# Mutating a nanobody against the STAS-domain protein PA14_20770

The nanobody covered a largely helical face of the STAS-domain containing protein PA14_20770, where a hydrophobic patch was bordered by polar and charged side chains. All structures and binding changes described here were predicted by computation, not observed in experiments.

Target sequence: MAITALPSADGQELTIQIQGRFDFGAHQDFRDAYERVAITPRRYVVDLRNATYLDSSALGMLLLLRDHAGGENAQISLANCSPEVRKILAISNFEQLFKIS

Starting nanobody: QVQLQESGGGLVQAGGSLRLSCAASGYTSGIIVTAWYRQAPGKEREFVAAIFSDGGTDYADSVKGRFTISRDNAKNTVYLQMNSLKPEDTAVYYCAADLLRGGRFFHYWGQGTQVTVSS

Predicted structure:
């Protein structure tokens, strides 16, 4: 399991890549990824291409990211979701809060 | 409808302890995460601690080892035990909760409680 933070060249977008299980065990690395940035981004991308598992704790971590990023004004995308992950996000109605692709 | 009410703030000497409470009223099923934030004068609000629906906890580095978040489900109350307090912990502390209810997300904030730590 690895989490990688990739700021864009101008710092306006932060991509957080999840590799492996996105569960409670990732909580500290996930928080560090968005809190330890040199420039506060306007947009966040959580890249789930290599995420193999996502549970209720992961949903909570995404909500905490949303609170960090400005709440209702947050611009957060959940990208490259597998069909299985997309089903979980749809059942949880996360399309209401996040752009899902 | 959910309302969050913080209590337990006050004035305390450095090295002392306080216990904050965040009592949730109303129909509170569907809480995914409850968190404490704090905001000092002239600073941005910062994360302090969170407790997830499965019982997992997370802490900001600045408070790890000194603060403990816990939950009493029978009372619908989340607590923040703050030990070894420092003047830099002085802030208004807010609790917030994220809920999924009836297919919709709700985000509630409390009114805040002042914590002042004197040197």

Numbering runs sequentially along each chain, without an antibody scheme. At the start, binder Phe52 in CDR2 lay against the patch around target Gly60, Met61 and Leu64, while CDR3 reached toward target Leu63 and Phe94. Each step mutated the best design so far, and only predicted improvements were carried forward.

## Step 1: V33I

Binder Val33, in CDR1, rested against target Gly60 and Leu64. It would seem that V33I left predicted affinity where it was. Isoleucine met the same residues, while binder Phe52 lost contact with target Leu64, so the extra carbon apparently bought nothing.

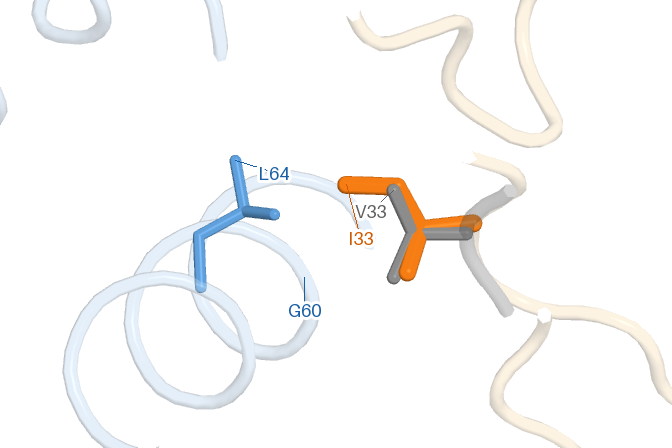
V33I, with the old side chain in gray, the new one in orange, and target Gly60 and Leu64 in blue. The close-ups each come from a single predicted structure, whose polar contacts are dashed; the text counts only contacts that most of the models share.

## Step 2: S53G

Binder Ser53, in CDR2, only grazed target Ser56. With S53G, the modelled association improved, and the mutation was kept. Glycine made no steady target contact, so contacts did not explain the gain; its flexible backbone may have helped the loop settle.

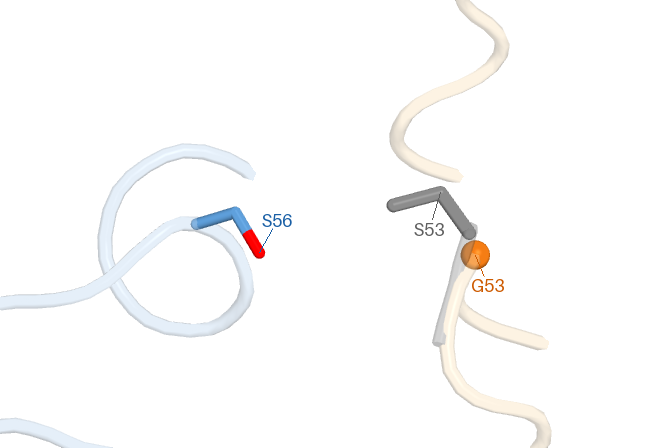
S53G beside target Ser56.

## Step 3: H107S

Binder His107, in CDR3, hydrogen-bonded to target Asp67. Following H107S, the nanobody was predicted to bind far less tightly. It could not be placed reliably on the target. Serine was perhaps too short to reach this acidic edge.

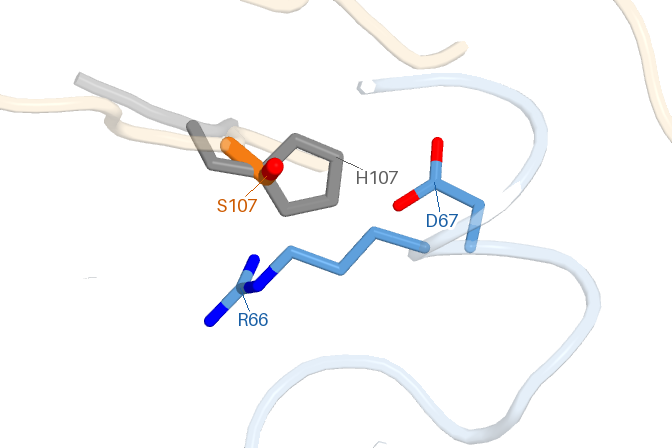
H107S laid onto the earlier pose, near target Arg66 and Asp67.

## Step 4: T57V and F105R

Binder Thr57 (CDR2) brushed target Phe24 and His27, while binder Phe105 (CDR3) lay against target Leu63, Ser92, Asn93, Phe94 and Leu97. Introducing both mutations gave no real shift in computed binding.

Val57 stayed peripheral. Arg105 still touched target Leu97 but approached the like-charged target Arg66. Binder Ile32 gained contact with target Leu59, possibly offsetting the losses, which included the bond from binder His107 to target Asp67.

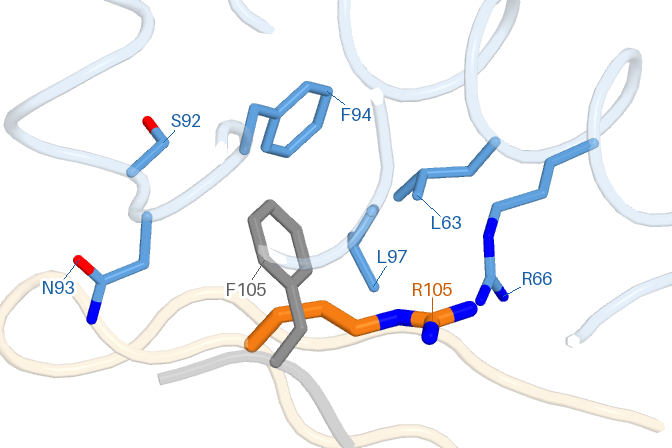
F105R among target Leu63, Arg66, Phe94 and Leu97.

## Step 5: G56L

Binder Gly56, in CDR2, scarcely reached target Phe24. For the G56L variant, the interface was predicted to bind about the same. Leucine packed against that ring, but binder His107 lost its bond to target Asp67, and the effects may have cancelled.

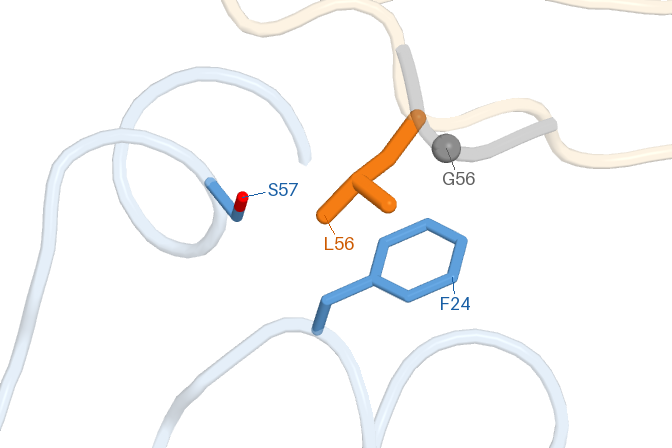
G56L near target Phe24 and Ser57.

## Step 6: D58L

Binder Asp58, in CDR2, nestled against target His27 and Arg31, with a hydrogen bond to the first and a salt bridge to the second. Swapping in leucine left a much weaker predicted binder. No dependable pose emerged; a hydrophobic side chain probably suited these polar partners poorly.

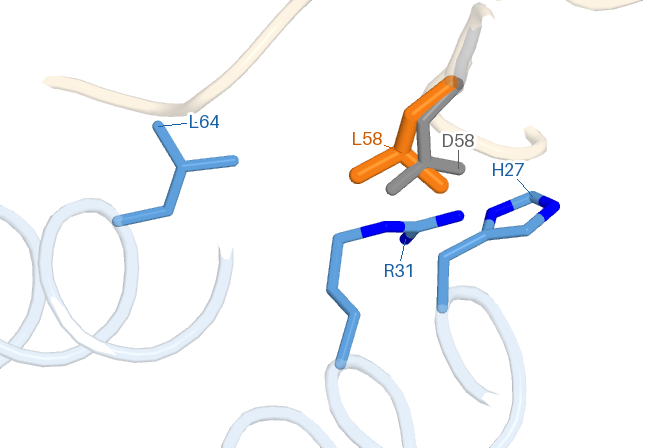
D58L laid onto the earlier pose, with target His27, Arg31 and Leu64.

## Step 7: I32T and A50Y

Binder Ile32 (CDR1) leaned on target Leu63, and binder Ala50 (CDR2) grazed target Leu64. The pair appeared to leave predicted affinity far lower. The complex was too uncertain to read. Threonine may have weakened hydrophobic packing, or tyrosine crowded the interface, but neither was tested alone.

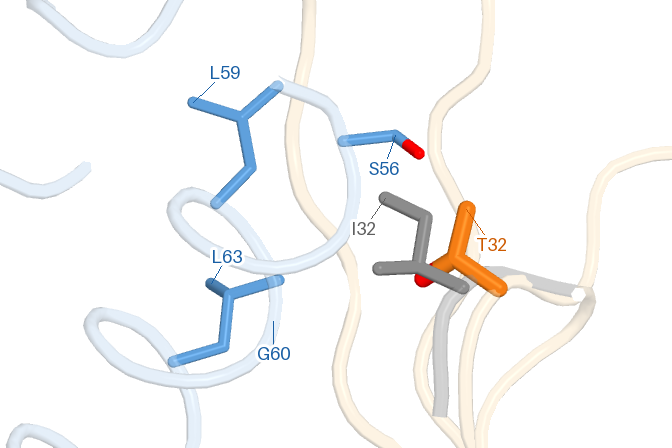
I32T laid onto the earlier pose, with target Ser56, Leu59, Gly60 and Leu63.

## Step 8: F52W and F105V

Binder Phe52 contacted target Phe24, Ser57, Gly60, Met61 and Leu64; binder Phe105 covered the patch around target Leu63 and Phe94. With F52W and F105V, the computed association deteriorated sharply. No trustworthy arrangement was found. The larger ring may not have fitted, or valine may have left a gap.

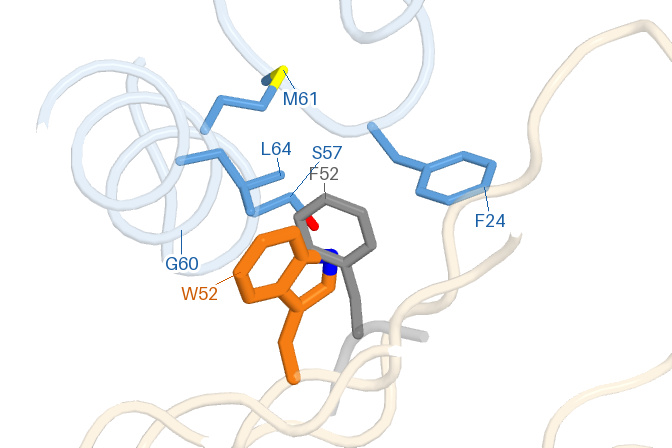
F52W with target Phe24, Ser57, Gly60, Met61 and Leu64.

## Step 9: D58N

Binder Asp58 bonded to target His27 and paired its charge with target Arg31. Following D58N, the nanobody was expected to bind far less tightly, and its placement became uncertain. Asparagine has nearly aspartate's shape without its charge, suggesting that this particular design depended on the salt bridge.

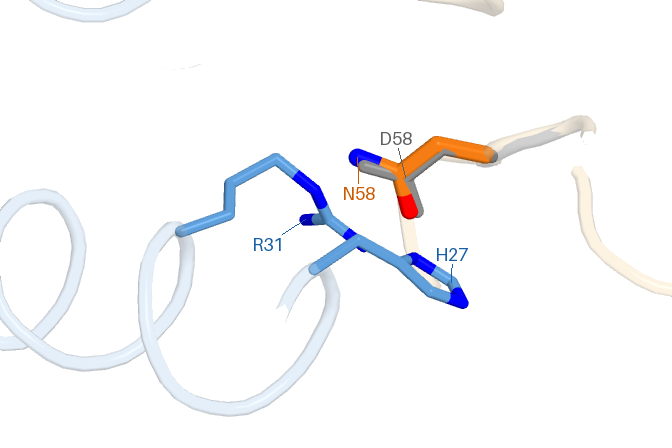
D58N laid onto the earlier pose, beside target His27 and Arg31.

## Step 10: F52L

The ring of binder Phe52 lay over target Gly60 and its neighbours. Introducing F52L brought a steep decline in predicted binding, with no reliable pose. Glycine leaves a shallow hollow on a helix, which a flat ring may cover better than branched leucine.

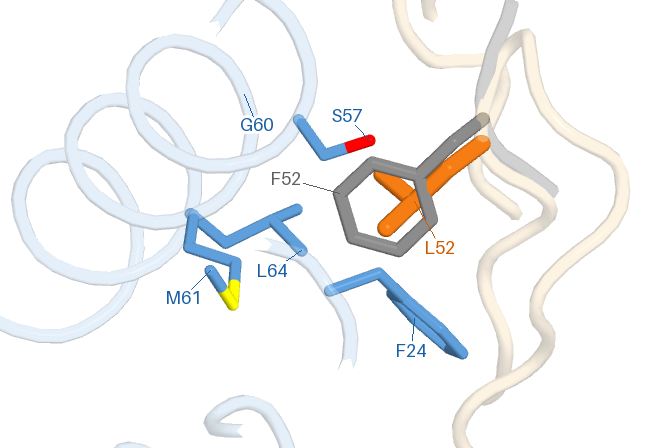
F52L facing target Phe24, Gly60, Met61 and Leu64.

## Step 11: F52K and G56W

Binder Phe52 occupied the hydrophobic patch, and binder Gly56 skimmed target Phe24. For this double variant, the modelled interface bound far worse. Its geometry was unresolved. Burying lysine's charge would plausibly be costly, although the tryptophan could also have contributed.

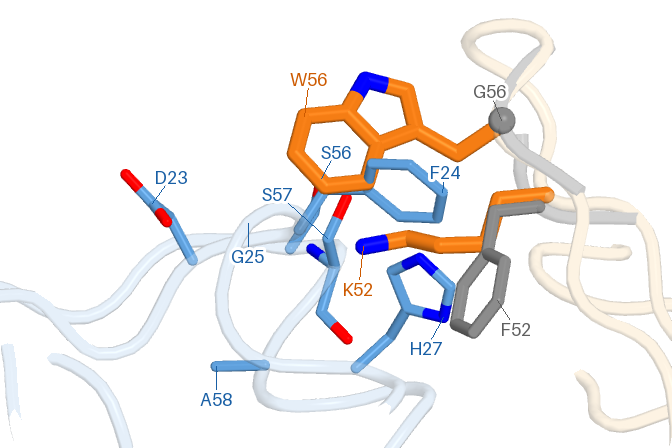
F52K and G56W laid onto the earlier pose, near target Phe24, His27 and Ser57.

## Step 12: F52H

Binder Phe52 had nonpolar partners in target Phe24, Met61 and Leu64. Swapping in histidine made the nanobody a far weaker binder in the prediction. No convincing pose remained. Aromaticity alone seemed insufficient, perhaps because histidine is smaller and more polar.

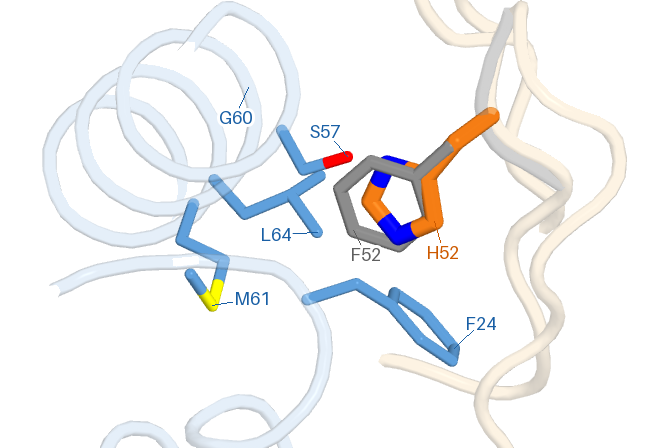
F52H laid onto the earlier pose, with target Phe24, Gly60, Met61 and Leu64.

## Step 13: D98Y and R104H

In CDR3, binder Asp98 touched target Leu63 and sat near the likewise negative target Asp67, while binder Arg104 brushed target Asn93. It would seem that the mutations left predicted affinity higher, and both joined S53G in the best design so far.

Tyr98 packed against target Leu63 and Asp67 and hydrogen-bonded to target Arg66, Asp67 and the Leu63 backbone. His104 only grazed target Asn93 and Gln96, and binder Phe105 lost contact with target Asn93. Replacing repulsion with hydrogen bonds was a plausible explanation, but neither mutation was isolated.

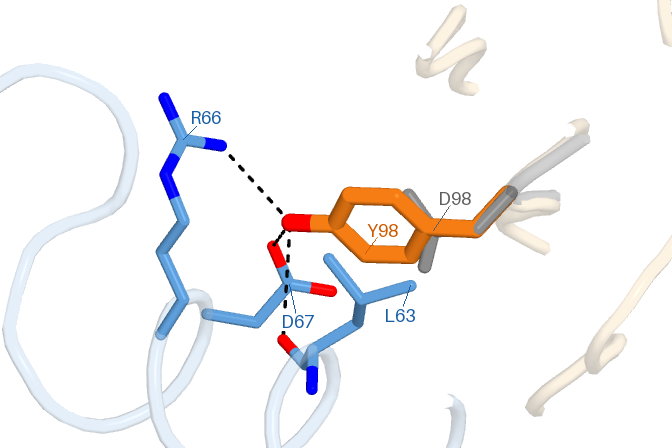
D98Y beside target Leu63, Arg66 and Asp67.

## Step 14: D58Y and H107Y

Binder Asp58 engaged target His27 and Arg31, and binder His107 bonded to target Asp67. With tyrosine at both positions, the predicted association deteriorated greatly.

Tyr58 lay against target His27, Arg31 and Leu64 without the former polar bonds, and Tyr107 found no steady partner. Binder Tyr98 lost its bond to the target backbone, and binder Phe105 left target Ser92 and Phe94. The bulky rings may have shifted the nanobody.

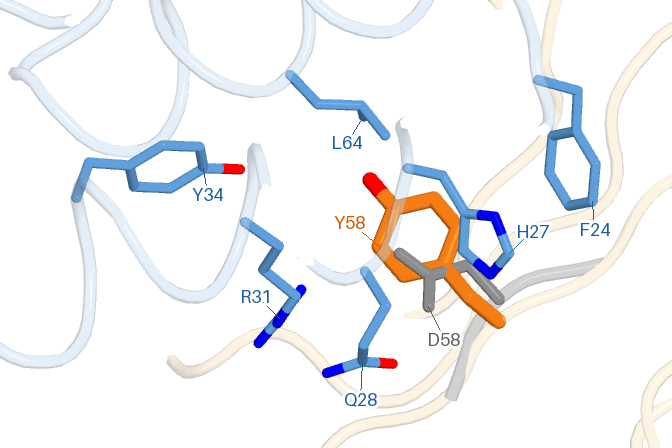
D58Y among target His27, Arg31 and Leu64.

## Step 15: V33I

Binder Val33 still rested on target Gly60 and Leu64. Following V33I, the nanobody was now predicted to bind less tightly.

Isoleucine kept those contacts, and binder Ile32 and Phe47 gained target Leu63 and Leu64, respectively. However, binder Tyr98 and Phe105 lost the same contacts as in step 14. Bulk that had been harmless earlier seemed to disturb the altered CDR3.

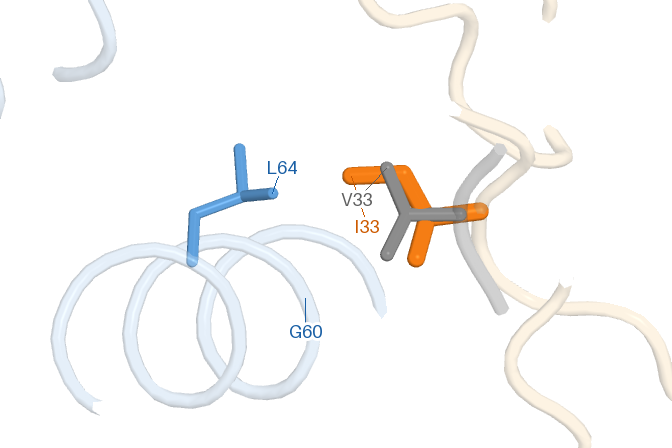
V33I against target Gly60 and Leu64.

## Step 16: G56R and H107Q

Binder Gly56 lay at the fringe of target Phe24, and binder His107 bonded to target Asp67. Introducing both mutations produced a decline in computed binding.

Arg56 leaned on target Phe24, but Gln107 hardly reached target Arg66 and Asp67. Binder Asp54 lost its bond to target Ser57, binder Tyr98 its bond to the target backbone, and binder Phe105 its contact with target Ser92. These losses probably outweighed the added packing.

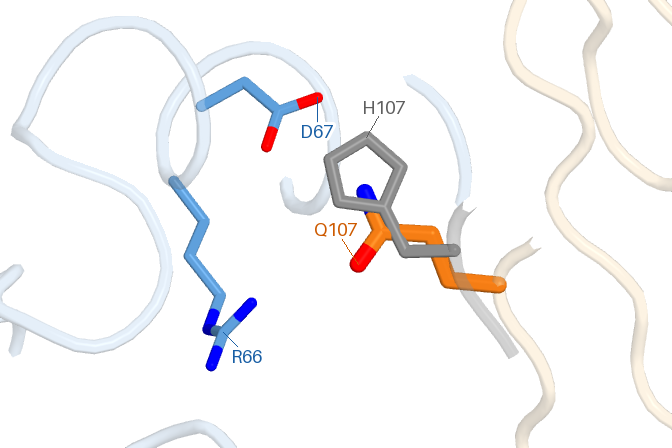
H107Q near target Arg66 and Asp67.

## Step 17: D58E and Y98N

Binder Asp58 held target His27 and Arg31, while binder Tyr98 engaged target Leu63, Arg66 and Asp67. Swapping in glutamate and asparagine left a far weaker predicted binder, with no dependable placement. Glutamate kept the charge but may have been too long, or asparagine too short to replace the ring.

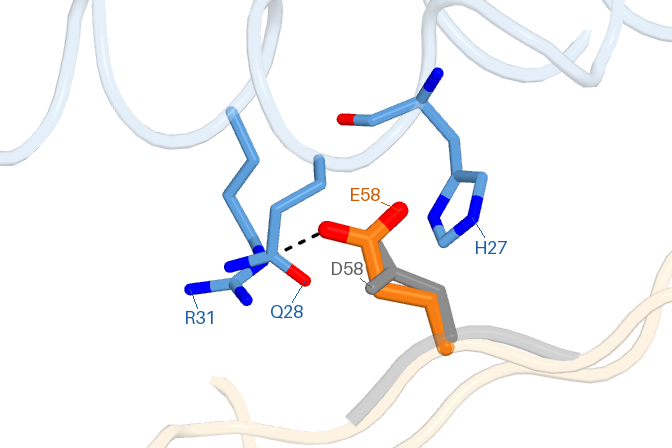
D58E with target His27, Gln28 and Arg31.

## Step 18: G56W

Binder Gly56 made only glancing contact with target Phe24. On its own, G56W appeared to leave modelled affinity lower. Tryptophan packed against that ring with no losses elsewhere, so contacts did not explain the decline.

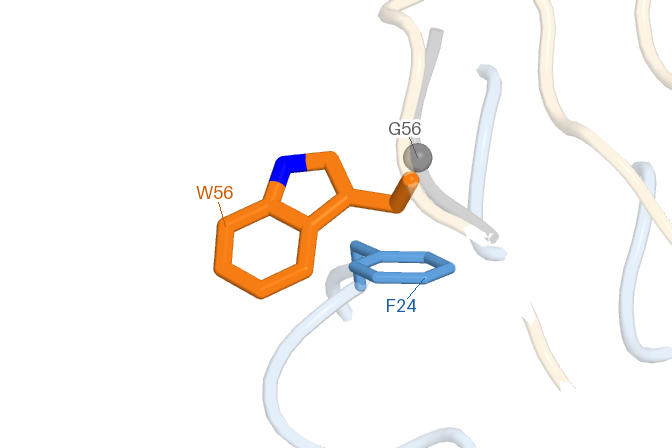
G56W beside target Phe24.

## Step 19: D58S and H107K

Binder Asp58 had its hydrogen bond to target His27 and salt bridge to target Arg31, and binder His107 its hydrogen bond to target Asp67. For the D58S and H107K variant, the interface was predicted to bind far better, and both mutations were kept.

Lys107 formed a salt bridge with target Asp67, while Ser58 tucked against target His27, Gln28 and Arg31. Binder Phe52 and Asp54 gained contact with target His27, and binder Ile32 with target Gly60. Binder Phe52 left target Phe24, and binder Tyr37 and Lys64 lost hydrogen bonds to target Asp67 and Gln28, respectively. A small serine and a new charge pair may have let the nanobody reseat, making the old salt bridge dispensable, though neither mutation could be credited alone.

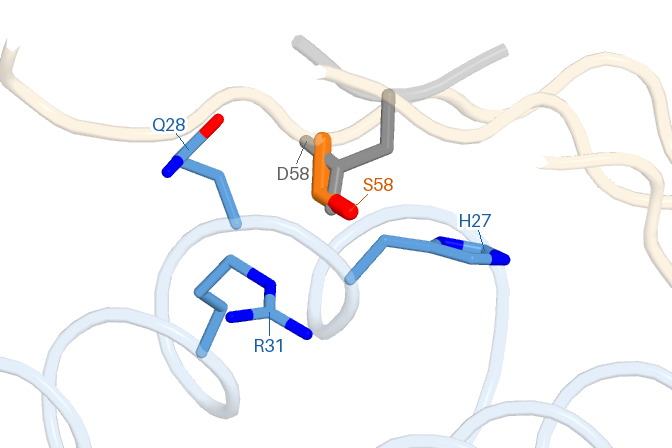
D58S with target His27, Gln28 and Arg31.

## The resulting design

The best design overall came from step 19 and carried S53G, D58S, D98Y, R104H and H107K. It was predicted to bind far better than the start, with a confidently modelled interface.

Final sequence: QVQLQESGGGLVQAGGSLRLSCAASGYTSGIIVTAWYRQAPGKEREFVAAIFGDGGTSYADSVKGRFTISRDNAKNTVYLQMNSLKPEDTAVYYCAAYLLRGGHFFKYWGQGTQVTVSS

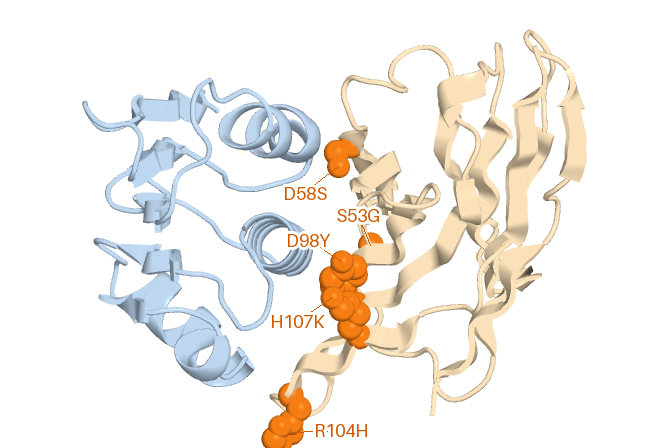
The whole final complex, with the target in pale blue, the binder in pale orange and the changed side chains as orange spheres.

## What this target wanted from a binder

The predictions favored phenylalanine at binder position 52, over target Gly60, Met61 and Leu64; every variant replacing it fared far worse. Binder Ile32, Val33, Leu100 and Phe105 extended the hydrophobic contact, although arginine at 105 was tolerated alongside T57V.

Facing target Asp67, they favored tyrosine at binder position 98 and positively charged lysine at 107, each introduced with another mutation. Glycine was preferred to serine at 53. Position 58 suited a short polar side chain: aspartate, or serine when accompanied by Lys107.

They argued against leucine or asparagine at binder position 58, serine at 107, tryptophan at 56 and, once CDR3 had changed, isoleucine at 33. Extra packing on target Phe24 never came with a predicted gain, whereas the better designs kept the central ring and complemented the target's acidic edge.